Target, a chymotrypsin BII-like protein from Pyralidae: YIISYNEIIVGKSTLAEAGQNPSLVHLRIAIGSTGLLQTCAGSLINSRWILTTASCLNNVRFIWIRYGALEVISPELVTESSTVRINPNYNAQTGENNLALISINRNVESSDNIAPVSLADADGDLPEAANFCAYGQEGEAPGERLSCINVDLSVGEDGSIVADSEDGEASRFDIGAPLIVDGVQYGILVSSEGDGAGSEYLFIVFYNLFKTYSIFKSLYI

Starting minibinder, 85 residues: MKKFKGLVFAEMAASVNAHYALTKNAEYAVRLLRDQAIDFAMWFKGSSDADEEDEESVKEVNEWFKNTSQEEKIKYVKELYEEAQ

Predicted complex (target, then binder):
Amino acid sequence: YIISYNEIIVGKSTLAEAGQNPSLVHLRIAIGSTGLLQTCAGSLINSRWILTTASCLNNVRFIWIRYGALEVISPELVTESSTVRINPNYNAQTGENNLALISINRNVESSDNIAPVSLADADGDLPEAANFCAYGQEGEAPGERLSCINVDLSVGEDGSIVADSEDGEASRFDIGAPLIVDGVQYGILVSSEGDGAGSEYLFIVFYNLFKTYSIFKSLYI
Amino acid sequence: MKKFKGLVFAEMAASVNAHYALTKNAEYAVRLLRDQAIDFAMWFKGSSDADEEDEESVKEVNEWFKNTSQEEKIKYVKELYEEAQ
Repeated sequence: YIISYNEIIVGKSTLAEAGQNPSLVHLRIAIGSTGLLQTCAGSLINSRWILTTASCLNNVRFIWIRYGALEVISPELVTESSTVRINPNYNAQTGENNLALISINRNVESSDNIAPVSLADADGDLPEAANFCAYGQEGEAPGERLSCINVDLSVGEDGSIVADSEDGEASRFDIGAPLIVDGVQYGILVSSEGDGAGSEYLFIVFYNLFKTYSIFKSLYI
Repeated sequence: MKKFKGLVFAEMAASVNAHYALTKNAEYAVRLLRDQAIDFAMWFKGSSDADEEDEESVKEVNEWFKNTSQEEKIKYVKELYEEAQ
């Protein structure tokens, strides 16, 4: 049953297991004054801060942060914040410095399903492969269950991290999702794209944390 | 139709109505109401300042979701939109 009646699933993904992605968070973001909500992802990087993209937080009014959720309907914890720190050099036209932090404004206690991720060192080597997890999409709506694909990693000419996979594709609702290998985050999903000409190609572009490492350190101190 | 009280429900309904006005996708509107009710319920568990009327109303919304058919949920979000016009 590779193709369902109401949904075409391209490639193969596997459902995430409990505790597999304890730093991954779901973001429900209220934008402007219109009542509209958008969906992104992020990572818990310590007990008080969430890492995501600046593009996810454009015109943000407030954010619901959902933790420890294999399914969107069953989070272990939900917190709210309106306190954000957008990288001051973010350029929305070019996508440069597409990085932001959300202050949780309280300490989030770790559990089996909630724990911060370590960030990659600026001079560390990029792994050749990763297991990338996100909620995806269901038709035109955000997805309901955390699932994972295997990706091969390389560094593009612009220094971005490029991921290729035969197992599936990221969705536009996965922007902000962390690229994690062995408990270390190497990137943030900033773009996904498919080719509609009779085949689908997965391009997962993570923001290269090595380029933003120094600005991130200044926010921690 | 089922009536819920409180300012939190009014905010949830406004968001649902805004999305339904743009998309006319009642199935997604039902999911948005569900998801917001979960968000608020979980947030209230971590908050000492929650308004009691809002907390009770959110509990009622979540219980209603457990006991209500998808067809009735679809009908409800459409009626919620029509009442707001």

The site combined strands and loops of the target. Binder helix 1 lay along target Gly35, Leu36 and Leu37. Helix 2 crossed the target strands bearing Arg28, Trp64, Arg66 and Val78, and reached the loops around Ile73 and Ala141 to Glu144. All structures and effects on binding were computational predictions, not measurements.

Carrying phenylalanine 40 to tyrosine, the first candidate was predicted to bind more strongly than the starting design. This helix 2 position packed against target Trp64 both before and after the substitution. Tyrosine keeps the aromatic ring and adds a hydroxyl, but no new contact appeared to explain the gain. This candidate became the parent sequence, the best design so far and the basis for further substitutions.

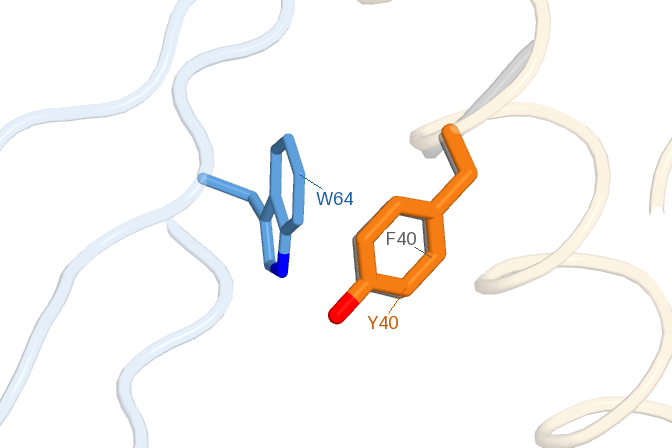
Phenylalanine 40 to tyrosine beside target Trp64, with the old side chain in gray, the new one in orange and the target in blue. These views use one predicted model apiece and draw its polar contacts as dashes; the text follows the consensus of the predictions, so the two can differ.

Together, arginine 34 to histidine, isoleucine 38 to phenylalanine and aspartate 39 to serine left the binder holding the target far less tightly in the prediction. In the parent sequence, Arg34 made a salt bridge with target Glu144, Ile38 rested on target Ile73 and Pro75, and Asp39 paired with target Arg28 and Arg66. The candidate could not be placed reliably. Losing charge pairs at both positions may have been costly, but the three effects could not be separated.

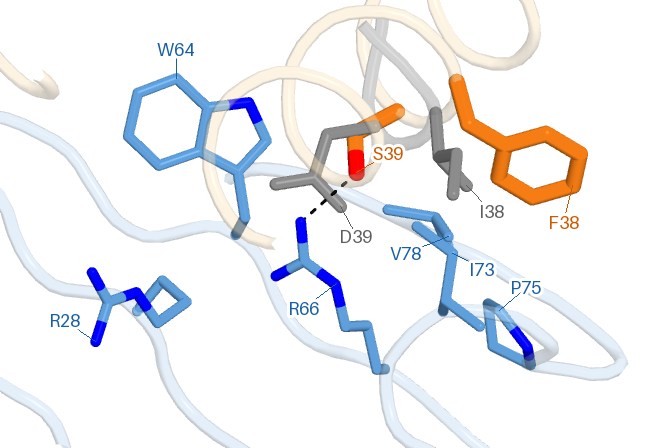
Aspartate 39 to serine and isoleucine 38 to phenylalanine, with target Arg28, Trp64, Arg66, Ile73, Pro75 and Val78.

Next came histidine 19 to tryptophan, which greatly worsened modelled binding. From helix 1, His19 had packed against target Leu36 and Leu37 and hydrogen-bonded to the Leu37 backbone. Tryptophan can also donate a hydrogen bond, but its larger ring system probably could not do so in the same space. No dependable complex emerged.

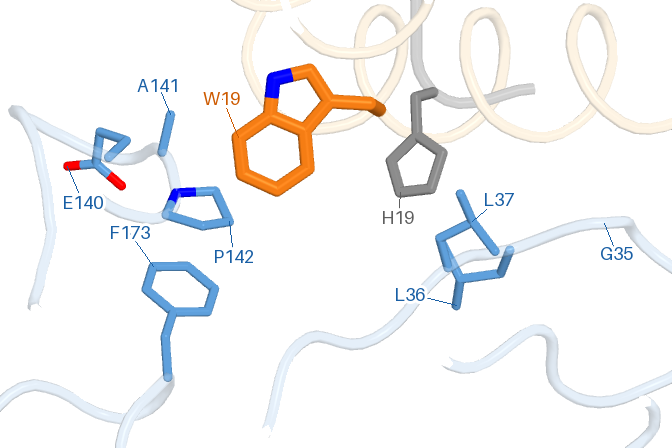
Histidine 19 to tryptophan, with target Gly35 to Leu37, Glu140 to Pro142 and Phe173.

With tyrosine 28 to glutamine, predicted affinity fell sharply. The binder's Tyr28, on helix 2, had lain against target Ala141 and Pro142. Aromatic rings pack well on proline, and a flexible, polar glutamine was likely a poor replacement for that flat surface, although its own position was uncertain.

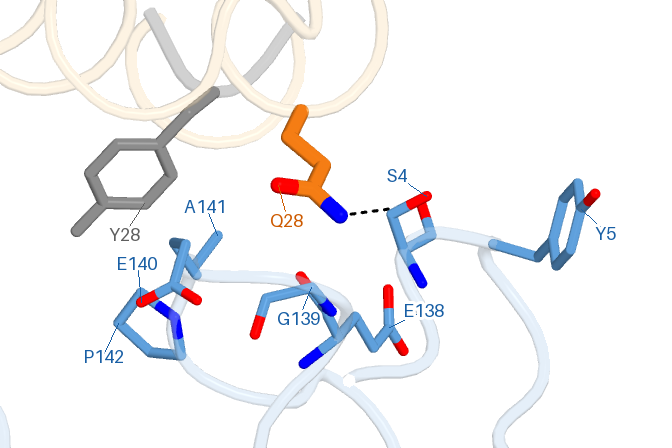
Tyrosine 28 to glutamine, with target Ser4, Tyr5 and Glu138 to Pro142.

Carrying leucine 22 to valine, tyrosine 28 to isoleucine and arginine 31 to lysine, the binder formed a far weaker computed interaction than the parent sequence. Leu22 had only grazed target Leu36, whereas Arg31 had made salt bridges with target Glu138 and Glu144 and a hydrogen bond to the Pro142 backbone. Lysine keeps the charge but lacks arginine's spread of hydrogen-bond donors. With the Tyr28 ring also gone, the hold on this target loop may have failed, though no single substitution could be blamed and the binding geometry was unresolved.

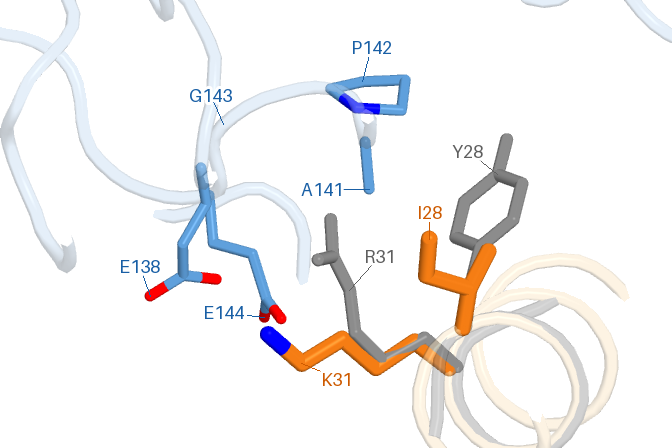
Arginine 31 to lysine and tyrosine 28 to isoleucine, overlaid on the parent's pose beside target Glu138 and Ala141 to Glu144.

Serine 15 to valine was expected to leave the binder much less tightly bound. Ser15, on helix 1, had hydrogen-bonded to the backbone of target Gly35. Valine has no hydroxyl and adds a branch, so it plausibly both lost the bond and crowded the loop. The prediction gave no trustworthy placement.

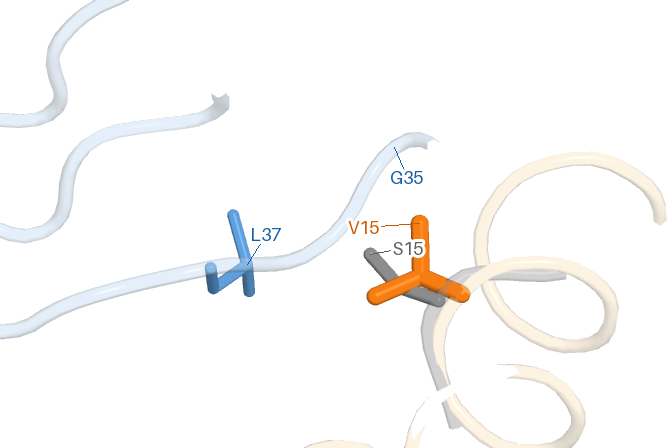
Serine 15 to valine beside target Gly35 and Leu37.

Another candidate had histidine 19 to valine, which made predicted binding much worse. Valine is hydrophobic, like target Leu36 and Leu37, but it is shorter than histidine and its side chain cannot bond to the Leu37 backbone. The complex was poorly defined, suggesting that hydrophobic character alone was not enough here.

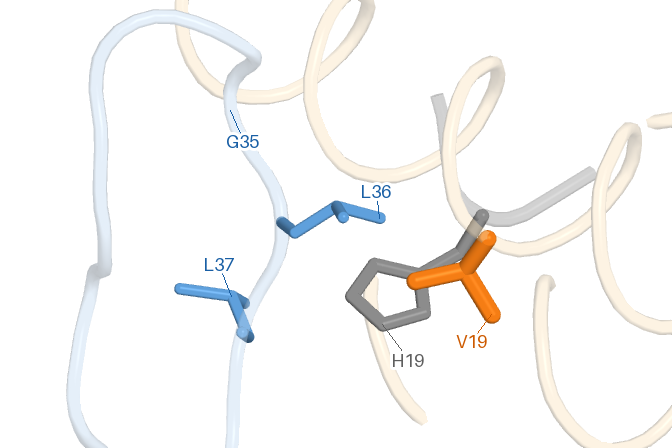
Histidine 19 to valine beside target Gly35, Leu36 and Leu37.

With arginine 34 to tryptophan, computed affinity dropped steeply. Arg34, on helix 2, had both packed on target Ile73 and paired with target Glu144. Tryptophan offers packing surface but no charge, so the lost salt bridge was a plausible cause. Its own contacts could not be established.

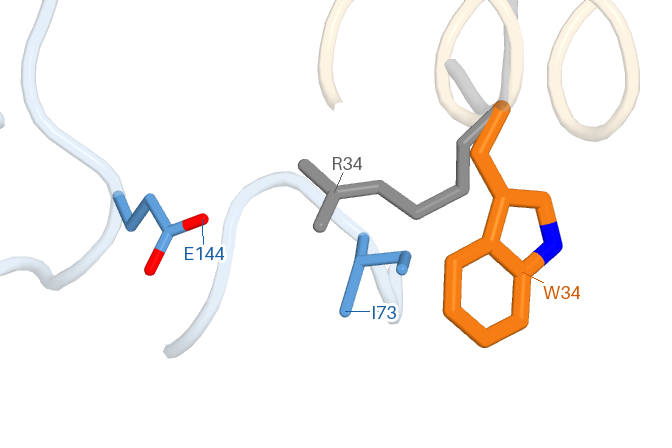
Arginine 34 to tryptophan with target Ile73 and Glu144.

Carrying serine 15 to glutamine, alanine 18 to asparagine and tryptophan 43 to phenylalanine, the binder was modelled as interacting far more weakly than the parent sequence. The small Ser15 and Ala18 had both met target Gly35, while Trp43 on helix 2 had packed against target Trp64 and Glu80. Larger side chains may have crowded the glycine, and the smaller ring may have covered less of the strands. Without a reliable structure, their shares of the loss stayed unknown.

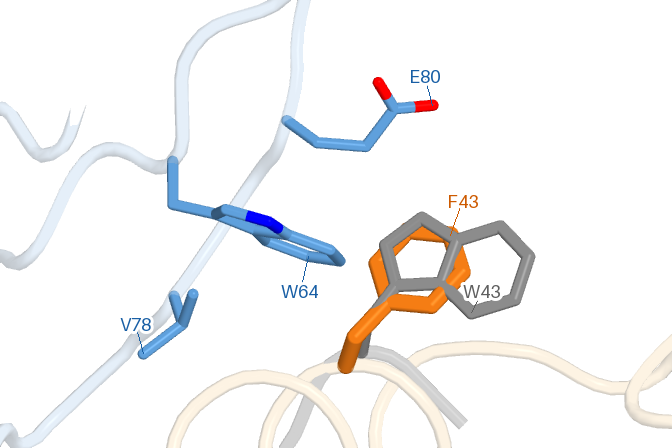
Tryptophan 43 to phenylalanine with target Trp64, Val78 and Glu80.

Arginine 34 to valine left the binder much less tightly attached, according to the prediction, and with no settled orientation. Valine cannot pair with target Glu144 and may have been too short to reach target Ile73. Small and large uncharged replacements had now both fared badly, which pointed to a need for arginine's charge and reach.

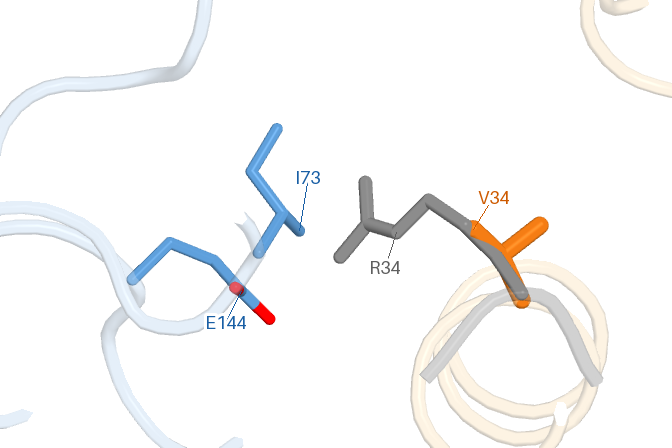
Arginine 34 to valine with target Ile73 and Glu144.

Then came histidine 19 to phenylalanine, which severely worsened computed binding. Phenylalanine retains a flat ring that could in principle lie on target Leu36 and Leu37, but it has no nitrogen for the backbone hydrogen bond. The binder could not be docked with confidence, consistent with that bond being important.

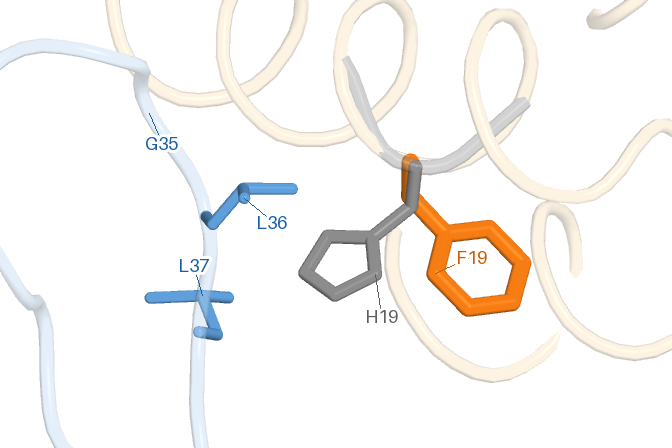
Histidine 19 to phenylalanine, overlaid on the parent's pose beside target Gly35, Leu36 and Leu37.

With histidine 19 to alanine, predicted affinity fell a long way. Ala19 kept no consistent contact with the target, so the packing on target Leu36 and Leu37 and the hydrogen bond were both gone. Since alanine is unlikely to clash, this suggested that histidine contributed directly to the interface.

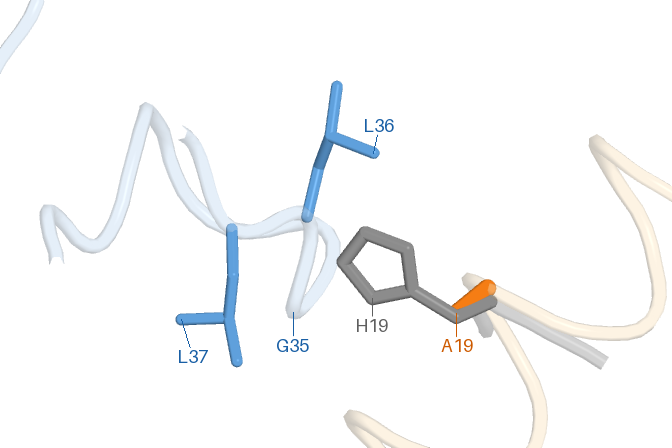
Histidine 19 to alanine beside target Gly35, Leu36 and Leu37.

Carrying alanine 14 to lysine, the binder formed a stronger predicted interaction than the parent sequence. Ala14, on helix 1, had made no lasting contact with the target. Lys14 lay along target Thr34 and Gly35 and hydrogen-bonded to the Ser33 backbone. No salt bridge was involved, so the gain probably came from a long side chain reaching the loop with a donor at its tip. Lys14 joined Tyr40 in the parent sequence.

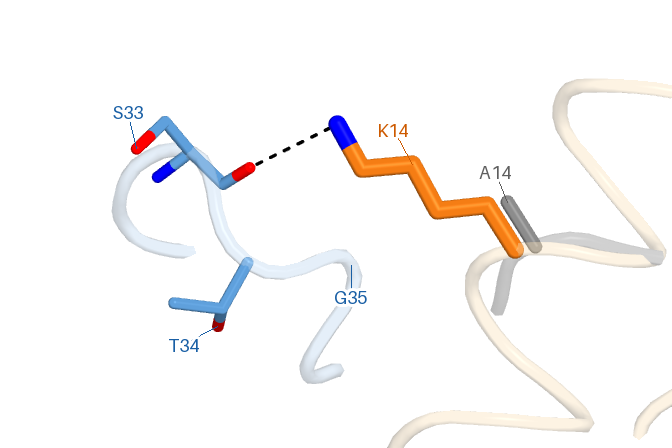
Alanine 14 to lysine beside target Ser33, Thr34 and Gly35.

Histidine 19 to lysine was computed to leave the binder far less tightly bound than the new parent sequence. Lysine can donate hydrogen bonds, but its flexible chain presumably could not reproduce the way histidine's ring rested on target Leu36 and Leu37 while bonding to the backbone. No convincing arrangement of the complex was found.

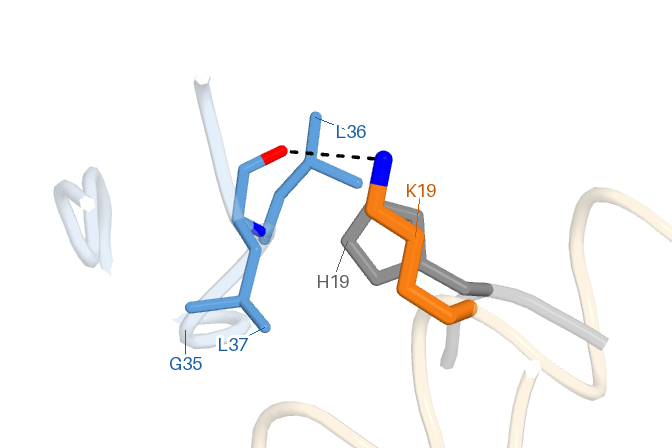
Histidine 19 to lysine beside target Gly35, Leu36 and Leu37.

A further candidate had arginine 31 to isoleucine, which greatly weakened predicted binding. Isoleucine could replace neither the salt bridges to target Glu138 and Glu144 nor the hydrogen bond to the Pro142 backbone, and the binder's placement became uncertain. This acidic loop appeared to need a long, positively charged partner on helix 2.

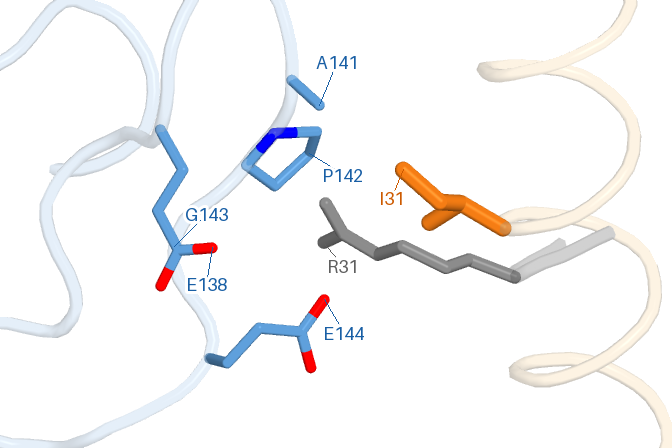
Arginine 31 to isoleucine with target Glu138 and Ala141 to Glu144.

With leucine 32 to valine, glycine 46 to tyrosine and serine 47 to threonine, modelled affinity rose. Gly46, at the end of helix 2, had made no persistent contact in the parent sequence, whereas Tyr46 packed on target Thr79 and Arg106 and hydrogen-bonded to the Glu80 backbone. Binder position 32 only brushed target Arg28 and Leu37 with either side chain, and loop position 47 made no stable contact before or after.

Elsewhere, binder Gln36 gained hydrogen bonds to target Arg28 and Trp64, and binder Leu22 settled against target Leu36. Binder Asp35 lost its salt bridge with target Arg28, and binder Ser15 its packing on target Leu37. The tyrosine offered the most visible explanation for the gain, but it was never tested alone. All three substitutions were kept.

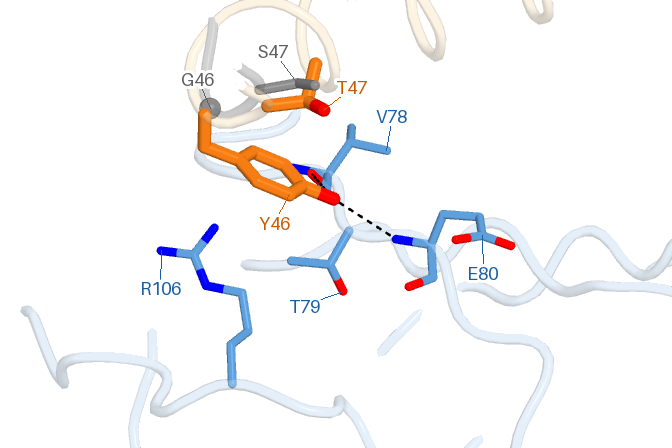
Glycine 46 to tyrosine and serine 47 to threonine, with target Val78, Thr79, Glu80 and Arg106.

The best design of the series carried Lys14, Val32, Tyr40, Tyr46 and Thr47. It was predicted to bind far better than the starting design, with a confidently modelled interface.

Final sequence: MKKFKGLVFAEMAKSVNAHYALTKNAEYAVRVLRDQAIDYAMWFKYTSDADEEDEESVKEVNEWFKNTSQEEKIKYVKELYEEAQ

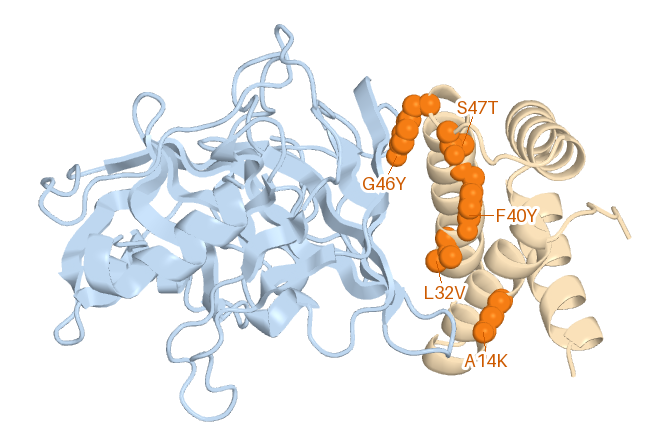
The whole final complex, with the target in pale blue, the binder in pale orange and the side chains that differ from the start as orange spheres.

On binder helix 1, the predictions favored side chains that hydrogen-bond to the target backbone between Ser33 and Leu37: a long lysine at 14, a small serine at 15 and histidine at 19. Aromatic, aliphatic and charged replacements for that histidine all fared far worse.

On helix 2, they favored tyrosine at 28 against target Pro142 and arginines at 31 and 34 facing target Glu144. The best design also kept aspartate at 39 against target Arg28 and Arg66, hydrophobic residues at 38 and 42 around target Pro75, and tryptophan at 43 on target Trp64, though none of these was tested singly. Tyrosine was preferred to phenylalanine at 40, and tyrosine at 46 was favored as part of a combined change. Overall, the predictions argued against trading away existing hydrogen bonds, arginine salt bridges or ring packing, and for keeping them while extending side chains from positions that had little contact with the target.